This site asks a binder to do two jobs at once. Its strands offer arginines and threonines, which call for charge and hydrogen bonds, beside isoleucine, alanine and methionine, which call for greasy contact. Next to them lies a loop rich in glycine and proline, with few side chains to grip but plenty of exposed backbone. The target is a DUF1579 domain-containing protein from Hyphomonadaceae, and the binder is a nanobody that meets it mainly through its three CDR loops. Structures and outcomes alike are computed here; nothing has been measured.

Target sequence: MRALLLALAILLTPVAANAQTPPDTAAQHAAMERLTPLVGRWEGIAAVQVPHAITVYQTEDVTTALEGAVMLVRGAGFGTAEHTGDPVFDALAVISYDDQRRMYEFRAYAMGRATTATGEFLGDGQFRWSINPGGPVRIRYTITFTNDTWNEVGEMSSDGGTTWRQTIDLNLHRAP

Starting nanobody: EVQLVESGGGLVQAGGSLRLSCVASGITFNSFILAWYRQPPGNERDWVATILPFFTFYADSVKGRFTVSRDNAKNTLYLQMNSLEPEDTATYYCWDSDNDIWGQGTLVTVSS

A model of the two together, with the target as the first chain:
Amino acid sequence: MRALLLALAILLTPVAANAQTPPDTAAQHAAMERLTPLVGRWEGIAAVQVPHAITVYQTEDVTTALEGAVMLVRGAGFGTAEHTGDPVFDALAVISYDDQRRMYEFRAYAMGRATTATGEFLGDGQFRWSINPGGPVRIRYTITFTNDTWNEVGEMSSDGGTTWRQTIDLNLHRAP
Amino acid sequence: EVQLVESGGGLVQAGGSLRLSCVASGITFNSFILAWYRQPPGNERDWVATILPFFTFYADSVKGRFTVSRDNAKNTLYLQMNSLEPEDTATYYCWDSDNDIWGQGTLVTVSS
């Protein structure tokens, strides 16, 4: 009986061969907390330049889940200021922090398609996220935010990031 | 098992046209970003074209001659190649960005 209990206690101790680096959940929550000024409902106007100049009346609905470990961003764009009719753009992003890569990760869904993007802070209240289109093409979006304002500028490059052209200028304020 | 299969390559005279196809199996082609690359004989793989929702991008060498498109119902990416030149001779590959997978390639030979 005593020898069996000692053998069982040895089997229950963690062994390095079974260990994985545990997630740093404190780092995850601290990183996600930096995005909390974006939580809430937003509305405003996007000036879209590509493929043609158009105005989009956009809403953003930002919530958190899993005690702040995950952020959900629902964006919708409308042809009218009243947000009537079917949206011309309807998307969901799920945002988390990868503590090993030390980057934010976005899983975005729109129009029956999905992609994964990454993001990082450039400074206080300035966040950039990007996707990799391949070749010399670069696409990035820079969010400049306060508690009450959200500006987002989209840009693309066809020359590896040497020159950039603006694709979107989004200006949001808190919805009533 | 996810696979991308290119087809439509072959021998063509300069000034001619070809349409390449890339068919996905084992997945639905639901990535935002799909692309064509090419590898000329004895050279590195070069970017050709990329398609996103609402946007397309082309290498300067093919702009105006090549058109990328997709058909979600057929799970297929296309490359229409017009006004072909001998410099377009290469093995052409499709790339699915979300799954980070490549097809096996289809050879295009443009004779002068």
């Amino acid at each position: 009986m005593r020898a069996l209990l000692l053998a069982l206690a040895i089997l229950l101790t963690p062994v390095a061969a079974n260990a994985q680096t545990p997630p740093d959940t404190a780092a995850q929550h601290a990183a996600m907390e930096r995005l909390t000024p974006l939580v809430g409902r937003w509305e405003g106007i996007a000036a879209v330049q590509v493929p043609h100049a158009i105005t989009v009346y956009q809403t953003e609905d930002v919530t958190t889940a899993l005690e702040g470990a995950v952020m959900l961003v629902r964006g919708a764009g409308f042809g009218t200021a009243e947000h009537t009719g079917d949206p011309v753009f309807d998307a969901l992003a799920v945002i988390s922090y990868d503590d090993q890569r030390r980057m934010y990760e976005f899983r975005a869904y729109a129009m029956g398609r999905a992609t994964t993007a990454t993001g990082e802070f450039l400074g206080d209240g300035q966040f950039r996220w990007s996707i990799n289109p391949g070749g010399p093409v670069r696409i990035r979006y820079t969010i400049t935010f306060t508690n009450d304002t959200w500006n987002e500028v989209g840009e693309m490059s066809s020359d590896g990031g040497t020159t950039w052209r603006q694709t979107i200028d989004l200006n949001l304020h808190r919805a009533p | 098992e996810v696979q991308l299969v290119e087809s439509g390559g072959g021998l063509v005279q300069a000034g001619g046209s070809l349409r390449l196809s890339c068919v996905a199996s084992g997945i639905t082609f639901n990535s935002f970003i799909l692309a064509w690359y090419r590898q000329p004989p004895g050279n590195e793989r070069d970017w050709v074209a990329t398609i996103l929702p609402f946007f397309t991008f082309y290498a300067d060498s093919v702009k105006g001659r090549f058109t990328v498109s997709r058909d979600n119902a057929k799970n297929t990416l296309y490359l229409q190649m017009n006004s072909l030149e001998p410099e377009d001779t290469a093995t052409y590959y499709c790339w699915d960005s979300d799954n980070d997978i490549w097809g096996q390639g289809t050879l295009v030979t443009v004779s002068s």

Residues are numbered sequentially along each chain, not by an antibody scheme. Each design alters the parent sequence, meaning the best one so far.

## Design 1: S97K

Problem: Position 97 of the binder lies in CDR3. What happens when S97K replaces a small polar side chain with a long, positively charged one?

Solution: S97K is superior by the score, and by a large margin, so K97 joins the parent sequence. In the model, S97 only grazes the target's N132. The K97 side chain hydrogen-bonds to T116 of the target, reaching both its backbone and its side chain. Next door, the backbone of binder D98 gains a hydrogen bond to the target's R107, while binder I33 loses its contact with I131. Lysine's extra length probably lets it reach a polar partner that serine cannot.

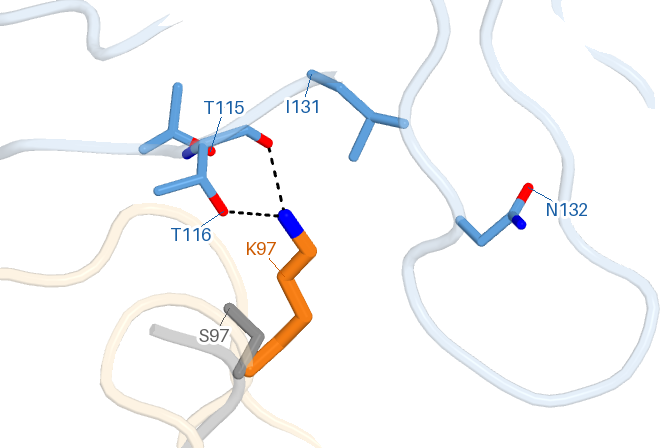
Close-up of S97K, with the old side chain in gray, the new one in orange and target residues T115, T116, I131 and N132 in blue. Here and below, any dashes link polar atoms that lie close in one sampled model; the text follows the consensus of the predictions, so the two can differ.

## Design 2: N30Y and F54Y

Problem: N30Y, in CDR1, and F54Y, in CDR2, both bring in tyrosine. How does the interface respond to the pair?

Solution: Predicted binding is improved, and Y30 and Y54 both enter the parent sequence. Position 30 keeps its backbone-to-backbone hydrogen bond with the target's A114. Y54 stays against P51 and adds V50. Binder F29, itself unchanged, now also rests on the target's Y109, G112 and R113. Tyrosine offers an aromatic face along with a polar hydroxyl, which may suit this mixed surface, but the two substitutions arrive together and neither can claim the gain.

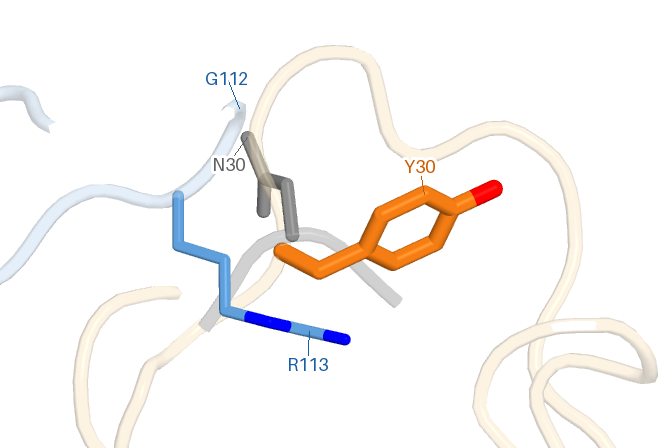
Close-up of N30Y, with target residues G112 and R113.

## Design 3: T50L and L52W

Problem: Two CDR2 positions change: T50L swaps a polar side chain for a greasy one, and L52W brings in a large aromatic. Can the loop take both?

Solution: The pair is inferior by the score, by a wide margin, and the parent sequence stands. In the parent, the T50 side chain hydrogen-bonds to the backbone of the target's P133 and also touches that proline, while L52 lightly meets P133, I139 and M156. With both substitutions, the model no longer settles on a trustworthy placement, so there are no new contacts to read. Leucine cannot make threonine's hydrogen bond, which may contribute, but the two effects are not separated.

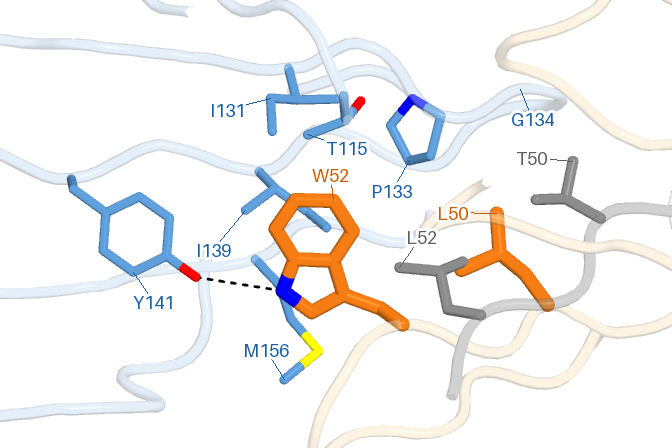
Close-up of T50L and L52W, with target residues T115, I131, P133, G134, I139, Y141 and M156.

## Design 4: F29Q and I33V

Problem: In CDR1, F29Q trades an aromatic ring for a polar amide, and I33V trims a greasy side chain slightly. What do they do together?

Solution: This design is expected to reduce affinity strongly, and neither substitution is kept. F29 lies against Y109, G112, R113 and A114 of the target; Q29 holds none of them reliably. V33 still touches P133, as I33 does. Elsewhere the binder loses F32's backbone pairing with A114, W47's contact with G134 and T50's hydrogen bond to P133, while R70 moves against R113. Losing the aromatic surface at 29 is a plausible cause, though I33V changes at the same time.

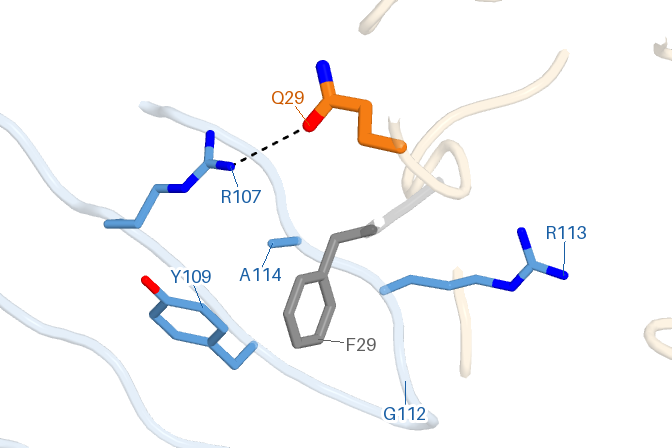
Close-up of F29Q, with target residues R107, Y109, G112, R113 and A114.

## Design 5: L52Y

Problem: L52Y puts a larger ring with a polar tip in the middle of CDR2. Is more side chain more useful here?

Solution: Predicted binding is much reduced, and L52 stays. Locally the contacts look fuller: Y52 rests on the target's I131 and I139, where L52 only skims P133, I139 and M156. K97 also meets N132, and R70 meets R113. Yet F29 loses Y109, G112 and R113. The bulkier ring may gain its contacts at the expense of CDR1.

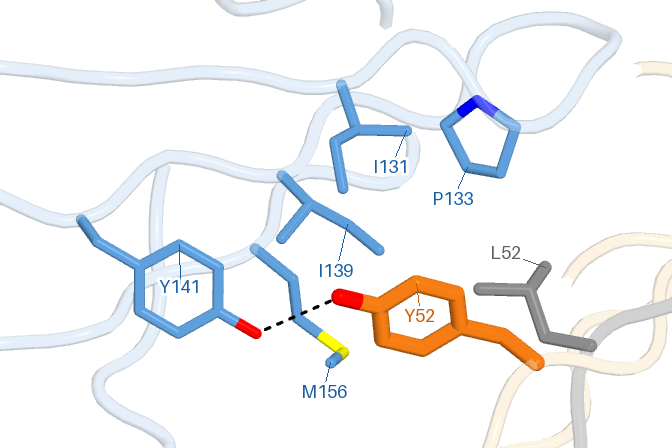
Close-up of L52Y, with target residues I131, P133, I139, Y141 and M156.

## Design 6: F32Y and D98L

Problem: F32Y adds a hydroxyl in CDR1, while D98L replaces an acid in CDR3 with a greasy side chain. How do the two score together?

Solution: They are inferior by the score, and the parent sequence is unchanged. Y32 keeps M111, R113 and the backbone pairing with A114, but loses side-chain contact with the target's A110, A114 and T115. L98 still touches A114 and T115, without D98's side-chain hydrogen bonds to T115 and to the backbone of T116. F29 again loses Y109, G112 and R113, while K97 gains N132. Leucine cannot replace aspartate's hydrogen bonds, a likely part of the cost, but F32Y may share it.

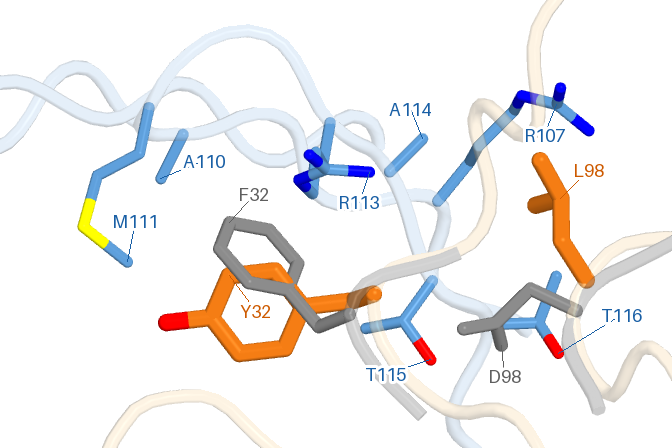
Close-up of F32Y and D98L, with target residues R107, A110, M111, R113, A114, T115 and T116.

## Design 7: Y30H and F32Y

Problem: Two CDR1 rings change: Y30H brings in a smaller, more polar one, and F32Y adds a hydroxyl. Does the loop hold its place?

Solution: Predicted binding is reduced, so Y30 and F32 remain. H30 preserves the backbone pairing with the target's A114, as does Y32. But Y32 touches only R113 and T115, giving up A110, M111 and A114, and F29 loses Y109, G112 and R113. The added polarity may suit this partly greasy patch poorly; which substitution matters more is unresolved.

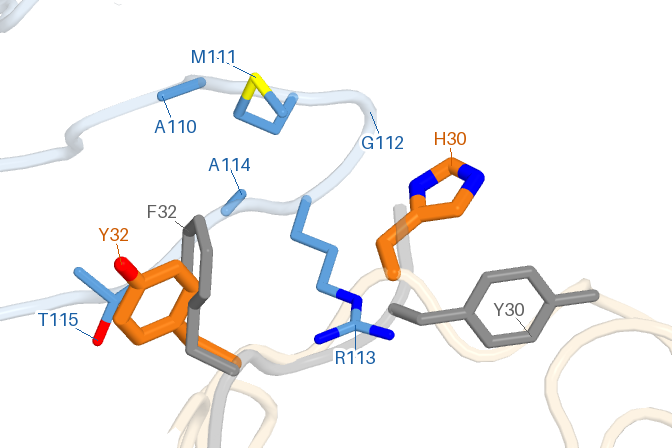
Close-up of Y30H and F32Y, with target residues A110, M111, G112, R113, A114 and T115.

## Design 8: Y30F and F32L

Problem: Y30F removes a hydroxyl and F32L removes an aromatic ring, both in CDR1. Can a purely greasy pair do the work?

Solution: The pair is expected to reduce affinity by a large amount, and it is dropped. The backbone at F30 now bonds to R113 of the target instead of A114. L32 keeps R113, A114 and T115 but loses A110, M111 and its own backbone pairing with A114. F29 also leaves A114, while L52 settles on P133. Leucine lacks phenylalanine's flat aromatic face, which may matter, but Y30F could contribute too.

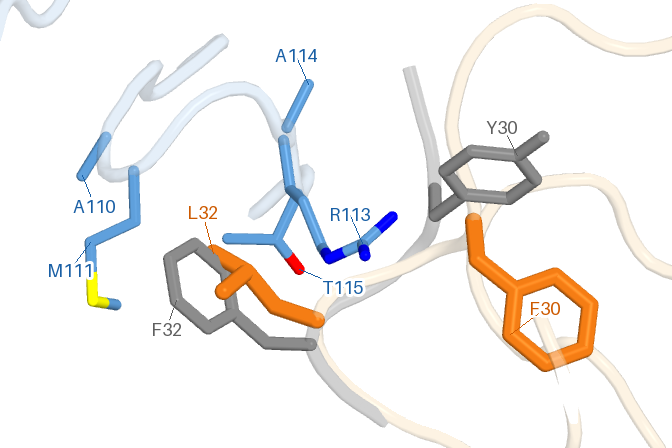
Close-up of Y30F and F32L, with target residues A110, M111, R113, A114 and T115.

## Design 9: Y54L

Problem: Y54L exchanges an aromatic side chain in CDR2 for an aliphatic one. Is greasiness alone enough at this spot?

Solution: Y54L is inferior by the score, and Y54 stays. Y54 lies against V50 and P51 of the target; L54 has no lasting partner. P53 picks up M111, R70 picks up R113 and K97 picks up N132, but F29 loses Y109, G112 and R113. Aromatic rings often pair well with proline, so losing the ring is a reasonable explanation.

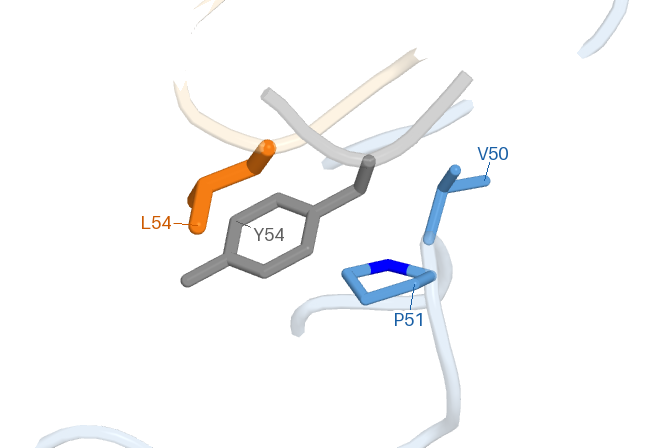
Close-up of Y54L, with target residues V50 and P51.

## Design 10: Y30L and Y54I

Problem: Y30L in CDR1 and Y54I in CDR2 turn two tyrosines into aliphatic residues. What becomes of the contacts on either side?

Solution: Predicted binding is strongly reduced, and both tyrosines are retained. L30 loses the backbone pairing with the target's A114 and only skims G112, R113 and A114. I54 is left with light contact to V50 and P51. F29 loses Y109 and K97 loses its bond to the T116 side chain, against one gain, P53 on M111. Both substitutions remove aromatic surface, a likely cost, but their shares cannot be divided.

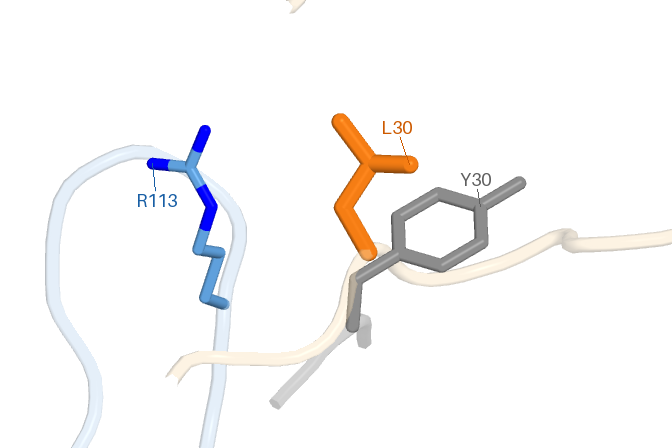
Close-up of Y30L, with target residue R113.

## Design 11: L52F

Problem: L52F places a ring without a hydroxyl in CDR2. How does a wholly greasy aromatic fare at position 52?

Solution: It is far inferior by the score, and L52 is kept. F52 sits more firmly on the target's P133 and I139, though M156 drops away. Meanwhile K97 loses its bond to the T116 side chain, and the D98 side chain loses its bond to the T116 backbone. The ring's bulk may disturb CDR3's polar contacts, making the local gain a poor bargain.

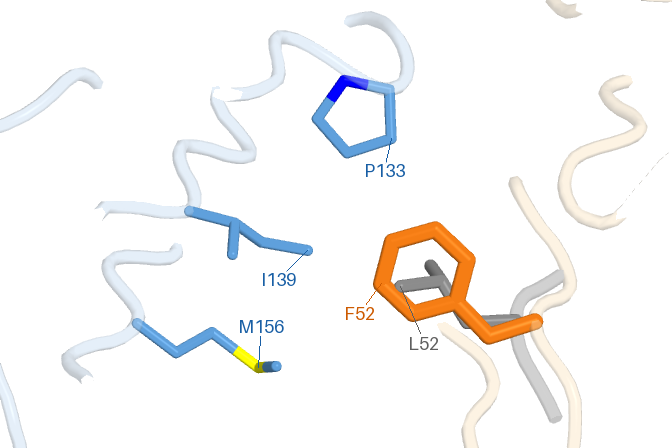
Close-up of L52F, with target residues P133, I139 and M156.

## Design 12: F29L

Problem: F29L keeps CDR1 greasy at this position but removes the ring. Does the ring itself matter?

Solution: Predicted binding is reduced, and F29 remains. F29 covers Y109, G112, R113 and A114 of the target, whereas L29 merely brushes R113. K97 also loses its bond to the T116 side chain. Leucine's smaller, non-aromatic surface probably cannot cover the same patch.

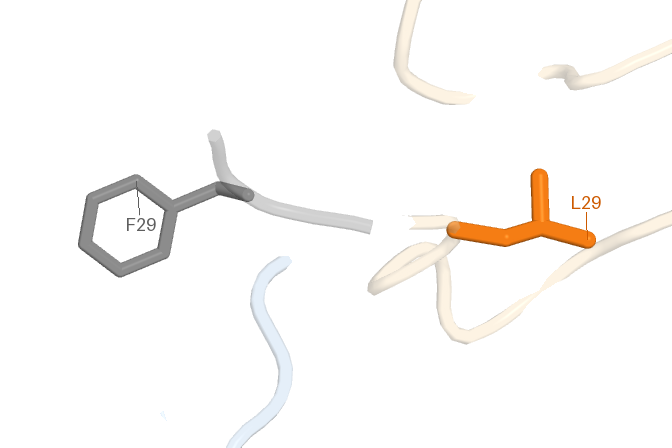
Close-up of F29L, with the old binder laid onto the new pose; no target residue is close enough to be drawn.

## Design 13: I33G and K97Y

Problem: I33G strips a CDR1 side chain away, and K97Y turns a charged CDR3 residue into a polar aromatic one. What is the net effect?

Solution: Predicted binding is improved, and G33 and Y97 both enter the parent sequence. G33 gives up I33's contact with the target's P133. Y97 keeps a side-chain hydrogen bond to the T116 backbone, loses the one to the T116 side chain, and now touches T116, I131, N132 and P133. F32 shifts from R113 and A114 towards I131 and I139, L52 meets P133, and W47 leaves V137. Tyrosine can hydrogen-bond and offer a ring at once, which may explain the gain, though I33G is not tested apart.

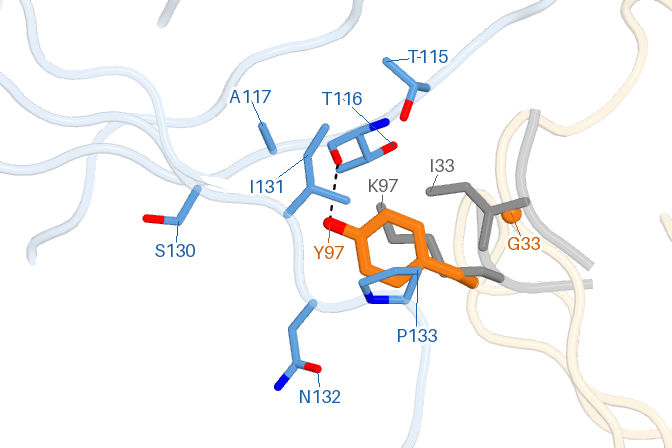
Close-up of I33G and K97Y, with target residues T115, T116, A117, S130, I131, N132 and P133.

## Design 14: L52A

Problem: L52A shortens the CDR2 side chain to a single methyl group. Is less bulk better at position 52?

Solution: L52A is expected to reduce affinity greatly, so L52 stays. L52 rests on the target's P133; A52 reaches nothing dependable. The T50 side chain moves its hydrogen bond from the P133 backbone to that of G134, where W95 also makes contact. Alanine is probably too small to fill leucine's place.

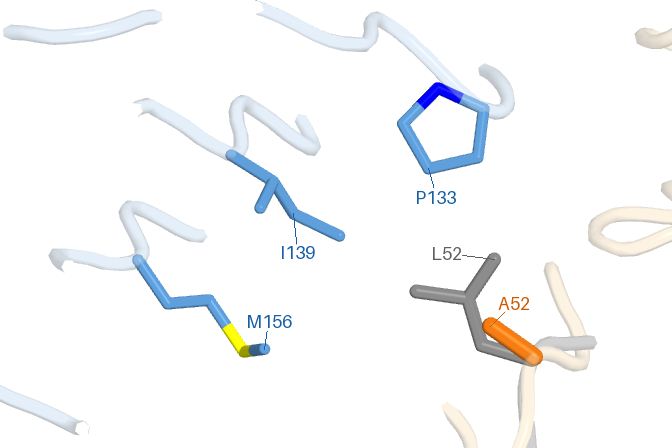
Close-up of L52A, with target residues P133, I139 and M156.

## Design 15: P53Y

Problem: P53Y replaces a rigid CDR2 proline with a large aromatic residue. Will the loop accommodate it?

Solution: Predicted binding is much reduced, and P53 is kept. P53 touches R113 of the target, but with Y53 the model gives no reliable placement. The contacts therefore don't explain the drop; a poor fit for the bigger side chain is only a guess.

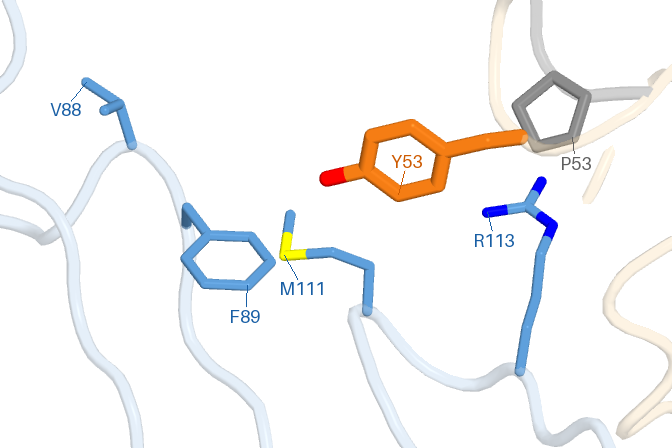
Close-up of P53Y, with target residues V88, F89, M111 and R113.

## What this target wants

The best design overall is the parent sequence carrying N30Y, I33G, F54Y and S97Y, and it scores far above the starting nanobody.

Final nanobody: EVQLVESGGGLVQAGGSLRLSCVASGITFYSFGLAWYRQPPGNERDWVATILPYFTFYADSVKGRFTVSRDNAKNTLYLQMNSLEPEDTATYYCWDYDNDIWGQGTLVTVSS

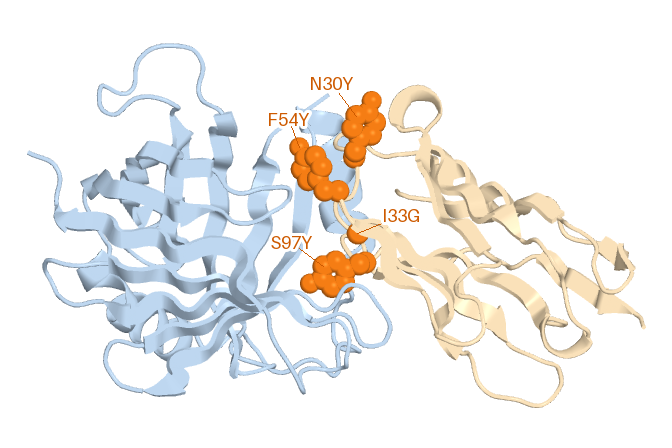
The whole final complex, with the target in pale blue, the binder in pale orange and the side chains that differ from the start as orange spheres.

The predictions favor aromatic residues at the edges of the interface. At 29, phenylalanine covers Y109, G112, R113 and A114 of the target; leucine alone scores worse, and glutamine does so alongside another change. At 54, tyrosine suits P51 better than leucine does. At 30, tyrosine is the best choice seen, but never tested by itself. Phenylalanine at 32 also looks worth keeping, though its replacements always came with other substitutions.

Position 52 wants a mid-sized greasy side chain: tyrosine, phenylalanine and alanine each score far worse than leucine. Proline at 53 should stay.

CDR3 needs side chains that can hydrogen-bond near T116. Lysine at 97 clearly beats serine, and tyrosine does better still when paired with G33. Keeping D98, and T50 beside P133, is sensible, but neither was isolated. Above all, the predictions warn against judging a substitution by its own contacts alone: a fuller local fit can accompany losses elsewhere.